Student: The target is a bacterial bleomycin resistance protein, with this sequence: MAIIPTVKCSAIARSIAFYTEVLDFEVRREWSDKTDPGFAWLIRAGDVLHLSSHSGDGVFGQAVVVEVTGIDALFETFLSRGLKTPASPDSPVHEGPLDQSWGTREFYVDDPDGNTLRFTQR

The starting antibody Fv, numbered sequentially along each chain, is: VH: EVQLVQSGAEVKKPGASVKVSCKASGYTFTDYAMHWVRQAPGQGLEWIGYIKPKNGITTYRRKFQGRVTMTADTSTSTVYMELSSLRSEDTAVYYCARDDRDTFSFDYWGQGTLVTVSS VL: DVQVTQSPSSLSASVGDRVTITCRSSQSVTVIDDFNFLSWYLHKPGKAPQLLIYEASKRASGVPDRFSGSGSGTDFTLTISSLQPEDFATYYCQQRLYRPYTFGQGTKVEIK

Modelled complex:
Amino acid sequence: MAIIPTVKCSAIARSIAFYTEVLDFEVRREWSDKTDPGFAWLIRAGDVLHLSSHSGDGVFGQAVVVEVTGIDALFETFLSRGLKTPASPDSPVHEGPLDQSWGTREFYVDDPDGNTLRFTQR
Amino acid sequence: EVQLVQSGAEVKKPGASVKVSCKASGYTFTDYAMHWVRQAPGQGLEWIGYIKPKNGITTYRRKFQGRVTMTADTSTSTVYMELSSLRSEDTAVYYCARDDRDTFSFDYWGQGTLVTVSS
Amino acid sequence: DVQVTQSPSSLSASVGDRVTITCRSSQSVTVIDDFNFLSWYLHKPGKAPQLLIYEASKRASGVPDRFSGSGSGTDFTLTISSLQPEDFATYYCQQRLYRPYTFGQGTKVEIK
């Protein structure tokens, strides 16, 4: 039994493409819509994430933690797939994995709508 | 009608490279990922990795990282797998297999390519 | 890596026999209640592997109904209800949820 986050998107097809082409998610096409307003089931390893473009399904700017292993190799893989990192000095954790003072190694990815996935290695 | 036709058998020496081809027909080439799987003599099946022909995205099993390169040529509907720094334990039959994203299974396979690495 | 273990490694059987092969994964390959990332393949020497069962229990197109699959989580079964001469082969299960995708070691079904 699991808690499944629902992430708001403005264009379901664009968000599906980003998550599946860059971030290693796969879409359960049988349970997912191709047009807006719509809902999608994304799977990454054994975990599920929902996307929704329905107006009542949350707000943009959510954060979701994704626990991973091999975080440095994973980041390099995402870069090779076209992940863009901001050139902002105010967010080094968006530029690649960093050790945090609380004991994890993390990097952050913003999706096309400004939601943040926090890839975290313990 | 879906067919995956692989290149012929290869004999190589240790340290060399081999490039195996897999030509697809009977479906829209860019809609499906292509996986590579090998079977060494007397062994089971071992997944190597995949390529998505639409955009060239690859994922490789860690033990092959740095030695394997997969490419796709959409103009000929052909996927290639190149394995470098060959060792005797790389002797195997290499298969390409189409990944069906609706069933999450390998629904069509090539006939296999025997690669023999011997001194 | 997710380990996938088949049992038995080999068996001898006669035409008409009921054959059962089991597959156990080291962690669940079922997402939510019923989405099973487990497939079964048949492989004969000199031929390409052939998909038999996907999603643990669904027969691929053209596969005879004597082949059936069941199970969820970590434990799965392939059953051949009445073995035919063309069924003597090696059978593999595969999980495709966690990379690297892994196959069982195979079960060789031989004629008695």

Tutor: Every structure and effect we discuss comes from a computed prediction of the interface, not from measurement.

Student: Does VH Lys52Leu raise predicted binding?

Tutor: It does. In CDR-H2, Lys52 only grazes target Thr20, whereas leucine rests against target Glu21. Nearby, VH Lys54 gains a salt bridge to that glutamate and VH Asn55 gains a hydrogen bond to it. The shorter, uncharged side chain may help the loop settle around Glu21. Leu52 is carried forward.

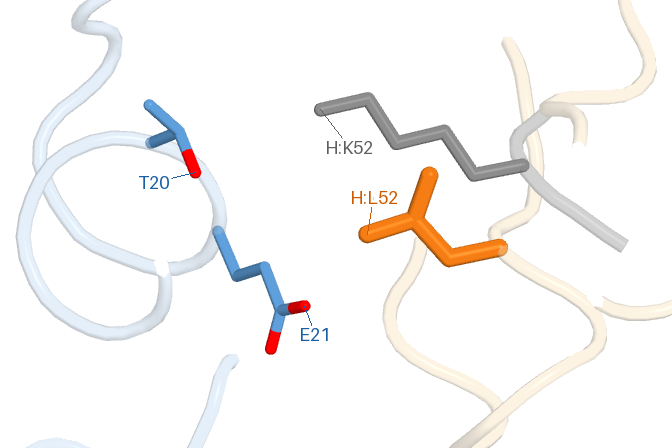
VH Lys52Leu beside target Thr20 and Glu21, with the old side chain gray, the new one orange and target residues blue. In every panel, a dashed line is a polar contact in that particular model; the text follows the consensus of the predictions, so the two can differ.

Student: Is the VL Arg99Asn variant predicted to bind more strongly than the best design so far?

Tutor: No, far more weakly. Arg99 in CDR-L3 forms salt bridges with target Asp24 and Glu26, although it lies near the like-charged target Arg81. The variant cannot be placed reliably, so its contacts are unknown. Asparagine is short and neutral, and probably cannot replace the pairing with those acids.

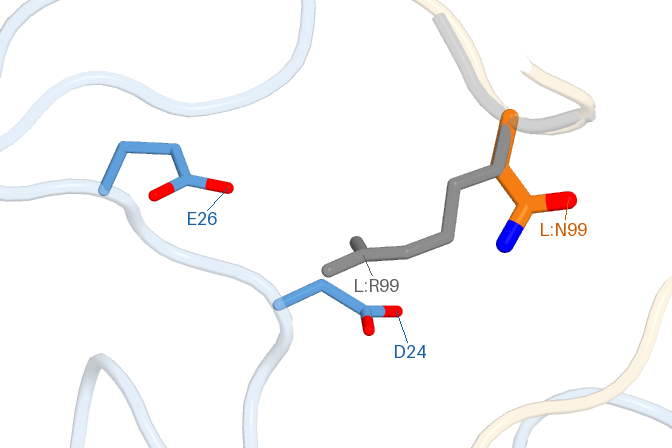
VL Arg99Asn, overlaid on the earlier design's pose, with target Asp24 and Glu26.

Student: Does VH Arg101Tyr disrupt the modelled association with the target?

Tutor: Yes, severely. Arg101 in CDR-H3 makes a salt bridge with target Glu26 while sitting close to target Arg29. With tyrosine, no dependable binding arrangement emerges. A bulky neutral ring may be a poor match for these charged surroundings.

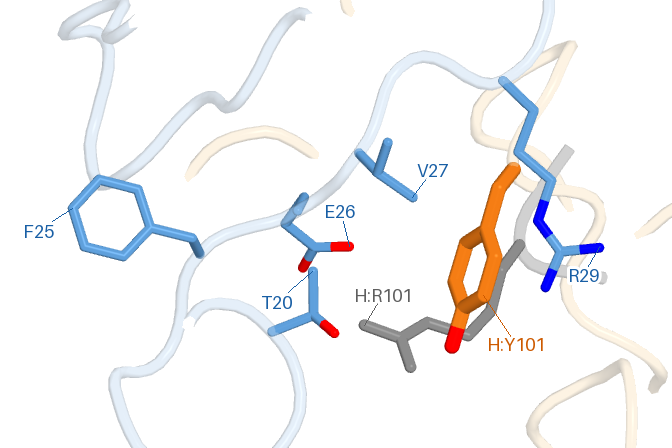
VH Arg101Tyr with target residues including Glu26 and Arg29.

Student: Tell me whether VL Leu97Phe raises predicted binding.

Tutor: It doesn't; it lowers it sharply. Leu97 in CDR-L3 just brushes target Ile43, Ala45 and Gly46, and the variant's placement is uncertain. The ring may be too large here, but such light contacts don't explain so big a loss.

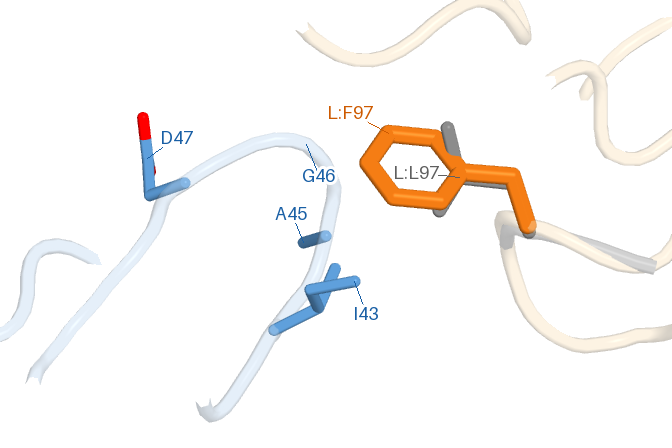
VL Leu97Phe, overlaid on the earlier design's pose, with target Ile43, Ala45, Gly46 and Asp47.

Student: Is VL Arg96Asn expected to give a stronger binder?

Tutor: No, a much weaker one. Arg96, also in CDR-L3, forms a salt bridge with Glu26 in a target loop. There is no trustworthy structure for the variant, but asparagine lacks both the reach and the charge of arginine, so losing that bridge is a likely cause.

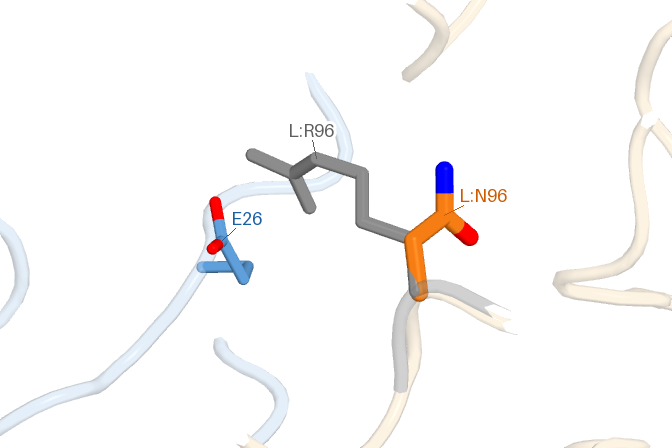
VL Arg96Asn, overlaid on the earlier design's pose, with target Glu26.

Student: Does VH Thr59Val disrupt the predicted association?

Tutor: Yes, badly. Thr59 in CDR-H2 hydrogen-bonds to Arg81 on a target helix, and with valine the complex is no longer well defined. Valine is nearly the same shape as threonine but has a methyl in place of the hydroxyl, which suggests that the polar group is what matters.

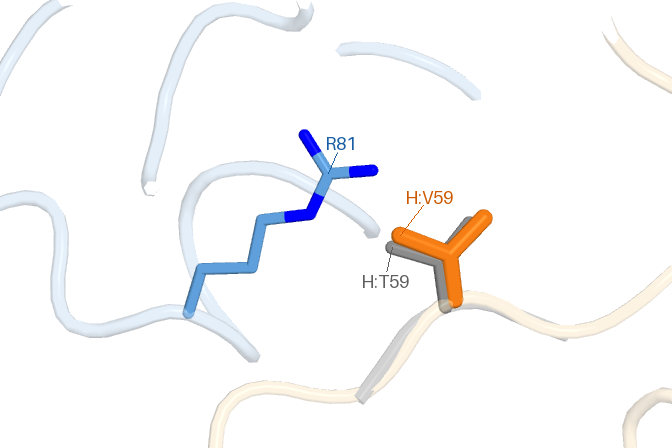
VH Thr59Val, overlaid on the earlier design's pose, with target Arg81.

Student: Does VL Asp33Glu/Leu97Lys raise computed binding?

Tutor: It doesn't; it lowers it greatly. Asp33 in CDR-L1 lies against target Trp31, while Leu97 skims target Ile43, Ala45 and Gly46. Neither new side chain can be located with confidence. Lysine would bring a charge to a nonpolar patch, and the longer glutamate might fit poorly beside Trp31, but we can't assign the loss to either substitution.

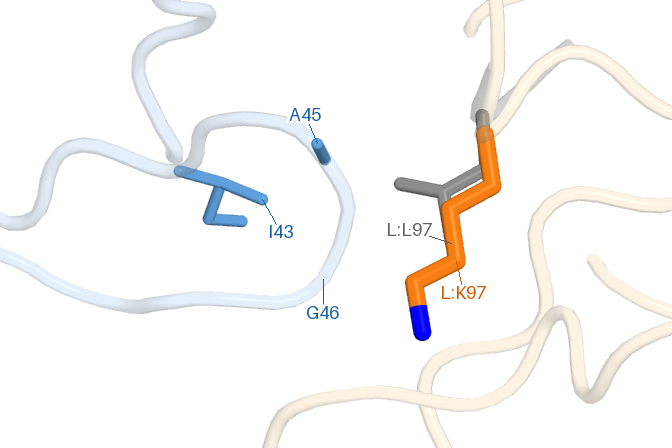
VL Leu97Lys, overlaid on the earlier design's pose, with target Ile43, Ala45 and Gly46.

Student: Is the VH Ile57Gln variant a stronger binder than the best design so far?

Tutor: No, it is predicted to be far weaker. Ile57 in CDR-H2 nestles against target Glu21 and Arg81. Both have charged tips, but their hydrocarbon stems can support a nonpolar partner. The glutamine design has no reliable fit, perhaps because a flexible polar side chain covers those stems less well.

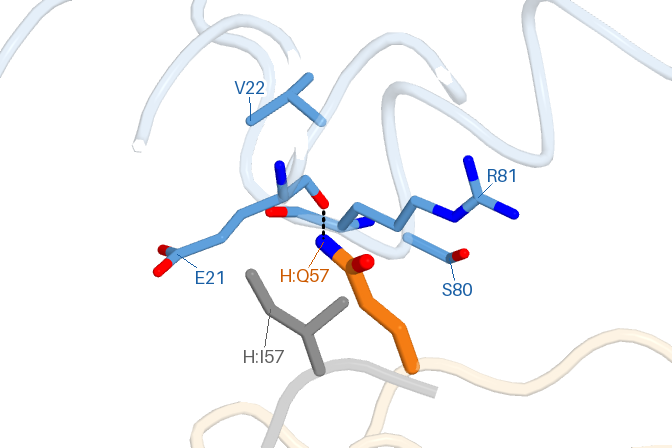
VH Ile57Gln with target Glu21, Val22, Ser80 and Arg81.

Student: Does VH Arg101Ile disrupt the modelled association?

Tutor: Yes, to a large degree. Isoleucine cannot reproduce arginine's salt bridge to target Glu26, and its own contacts are unresolved. Like tyrosine, it removes a positive charge near target Arg29 to no net benefit. I infer that a largely nonpolar side chain doesn't suit this charged spot.

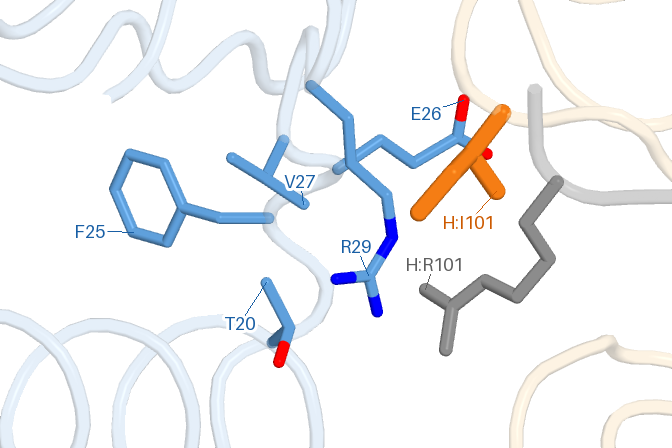
VH Arg101Ile with target residues including Glu26 and Arg29.

Student: Say whether VL Phe35Met raises predicted binding.

Tutor: It does. Phe35 in CDR-L1 contacts target Arg28 and Ile43; methionine keeps both and also reaches target Trp31. VL Ile32 trades target Val48 for Trp31, and VL Asp34 now meets that tryptophan too. VH Phe104 shifts from target Glu26 to Arg28, while VH Asp102 loses its salt bridge to target Arg29. Methionine is nonpolar but flexible, which may let the loop close around Trp31. Met35 is kept alongside VH Leu52.

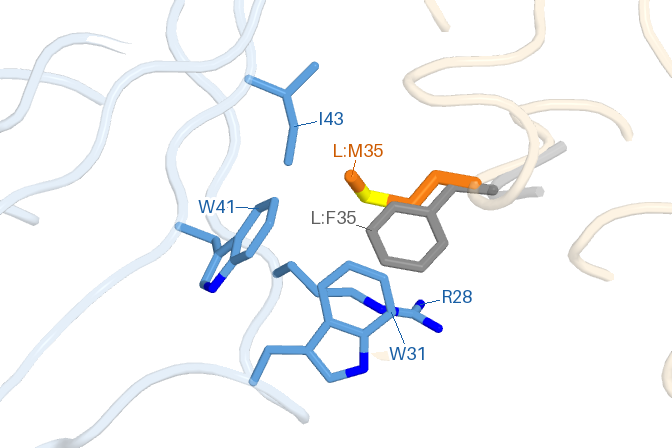
VL Phe35Met with target Arg28, Trp31, Trp41 and Ile43.

Student: Is VL Val31Glu/Asp34Lys expected to bind more strongly than the best design so far?

Tutor: No, much more weakly. In CDR-L1, Val31 sits against target Ile43 and Gly46, and Asp34 against target Trp31. The prediction leaves the variant's position in doubt. Burying glutamate on a nonpolar surface could be costly, as could reversing the charge at VL 34, and this design can't separate the two.

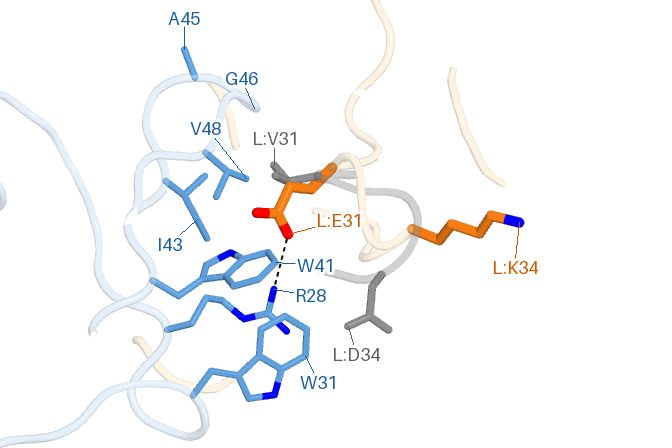
VL Val31Glu/Asp34Lys with target residues including Arg28, Trp31, Ile43 and Gly46.

Student: Does VH Arg101Glu disrupt the predicted association?

Tutor: No, it is essentially unaffected. In the best design so far, Arg101 no longer bridges to target Glu26 and lies against the like-charged target Arg29. Glutamate keeps the Arg29 contact and makes it a salt bridge. However, it sits near the acidic Glu26, and VL Glu55 comes close to target Glu30, so attraction and repulsion may cancel. This design is not adopted.

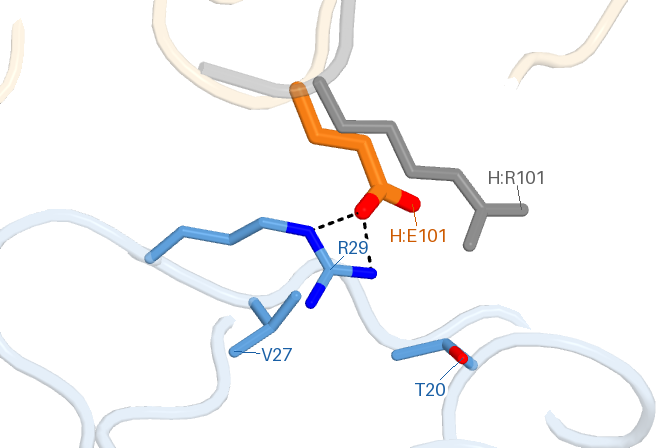
VH Arg101Glu with target Thr20, Val27 and Arg29.

Student: Does VH Arg101Glu/VL Arg99Lys raise computed binding?

Tutor: It does. VH Glu101 again replaces a like-charge contact with a salt bridge to target Arg29, this time without the close approach to target Glu26. VL Lys99, like the arginine before it, pairs with target Asp24 and stays near target Arg81. Since Glu101 alone leaves predicted binding flat, lysine appears to make the difference, though it may need the glutamate to do so. Its own unchanged contacts don't explain why. Both substitutions are carried forward.

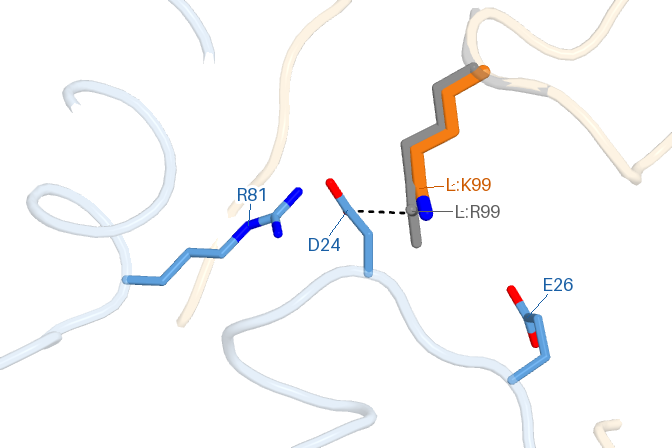
VL Arg99Lys with target Asp24, Glu26 and Arg81.

Student: Is the VH Asp102Gln/VL Tyr101Asn variant a stronger binder?

Tutor: No, it is predicted to be weaker. VH Asp102 in CDR-H3 hardly reaches target Arg28 and Arg29, while glutamine settles against Arg29. VL Tyr101 in CDR-L3 hydrogen-bonds to target Glu26, while asparagine makes no lasting contact. VL Lys99 gains a salt bridge to Glu26 and is no longer near target Arg81, but VL Leu97 loses target Ala45. The lost hydrogen bond and packing may outweigh the gains, though neither substitution is tested alone.

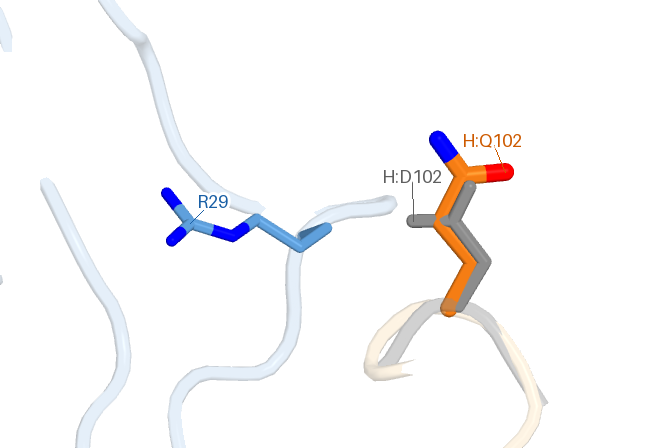
VH Asp102Gln with target Arg29.

Student: Does VH Ile57Met disrupt the modelled association?

Tutor: Yes, it weakens it. Ile57 now rests on target Arg81, and methionine touches both Arg81 and target Glu21, so the contacts don't account for the loss. Taken with the glutamine result, it suggests that this position prefers a compact, branched, nonpolar side chain. Isoleucine stays.

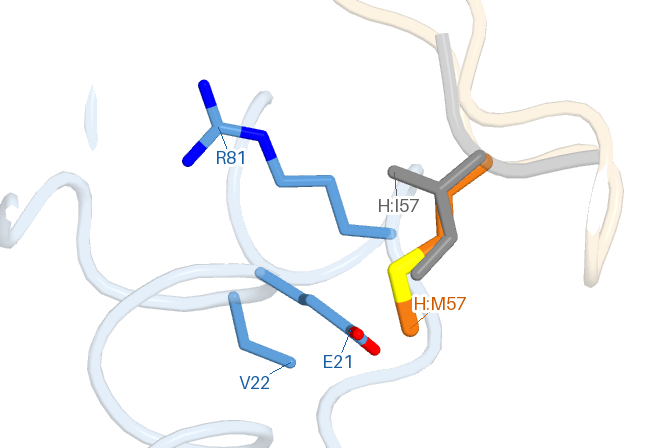
VH Ile57Met with target Glu21, Val22 and Arg81.

Student: Which design is best overall?

Tutor: The one with VH Lys52Leu/Arg101Glu and VL Phe35Met/Arg99Lys. It is predicted to bind far better than the starting Fv, and its interface is modelled with confidence. Its sequence is: VH: EVQLVQSGAEVKKPGASVKVSCKASGYTFTDYAMHWVRQAPGQGLEWIGYILPKNGITTYRRKFQGRVTMTADTSTSTVYMELSSLRSEDTAVYYCARDDEDTFSFDYWGQGTLVTVSS VL: DVQVTQSPSSLSASVGDRVTITCRSSQSVTVIDDMNFLSWYLHKPGKAPQLLIYEASKRASGVPDRFSGSGSGTDFTLTISSLQPEDFATYYCQQRLYKPYTFGQGTKVEIK

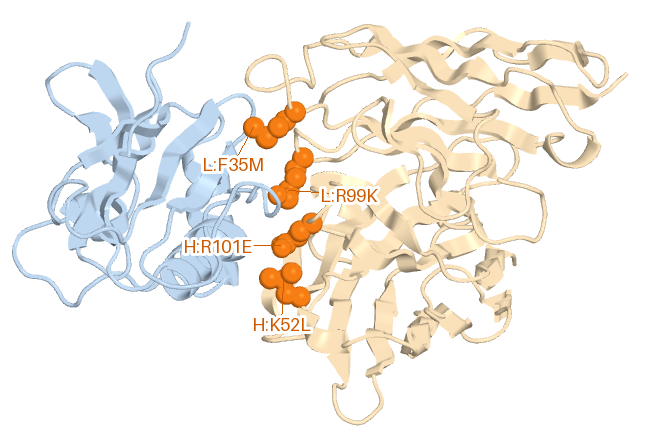
The whole final complex, with the target pale blue, the binder pale orange and side chains that differ from the start as orange spheres.

Student: What does this target want from a binder?

Tutor: The predictions favor matching the charges along the target's loop from Asp24 to Arg29. That means lysine at VL 99 for Asp24, and arginine at VL 96 for Glu26, supported by a hydrogen bond from VL Tyr101. Glutamate at VH 101 pairs with Arg29, although a gain appears only together with VL Lys99.

At target Glu21 and Arg81, they favor branched nonpolar residues, VH Leu52 and Ile57, with polar partners alongside: VH Lys54 and Asn55 for the glutamate, and the hydroxyl of VH Thr59 for the arginine. Across target Trp31, Ile43 and Ala45, they favor a flexible methionine at VL 35 and modestly sized nonpolar residues at VL 31 and 97.

They disfavor short neutral replacements at VL 96 and 99, valine at VH 59, tyrosine or isoleucine at VH 101, phenylalanine at VL 97 and long flexible side chains at VH 57. Charges at VL 31 and 97 also look risky, though that evidence comes only from paired substitutions.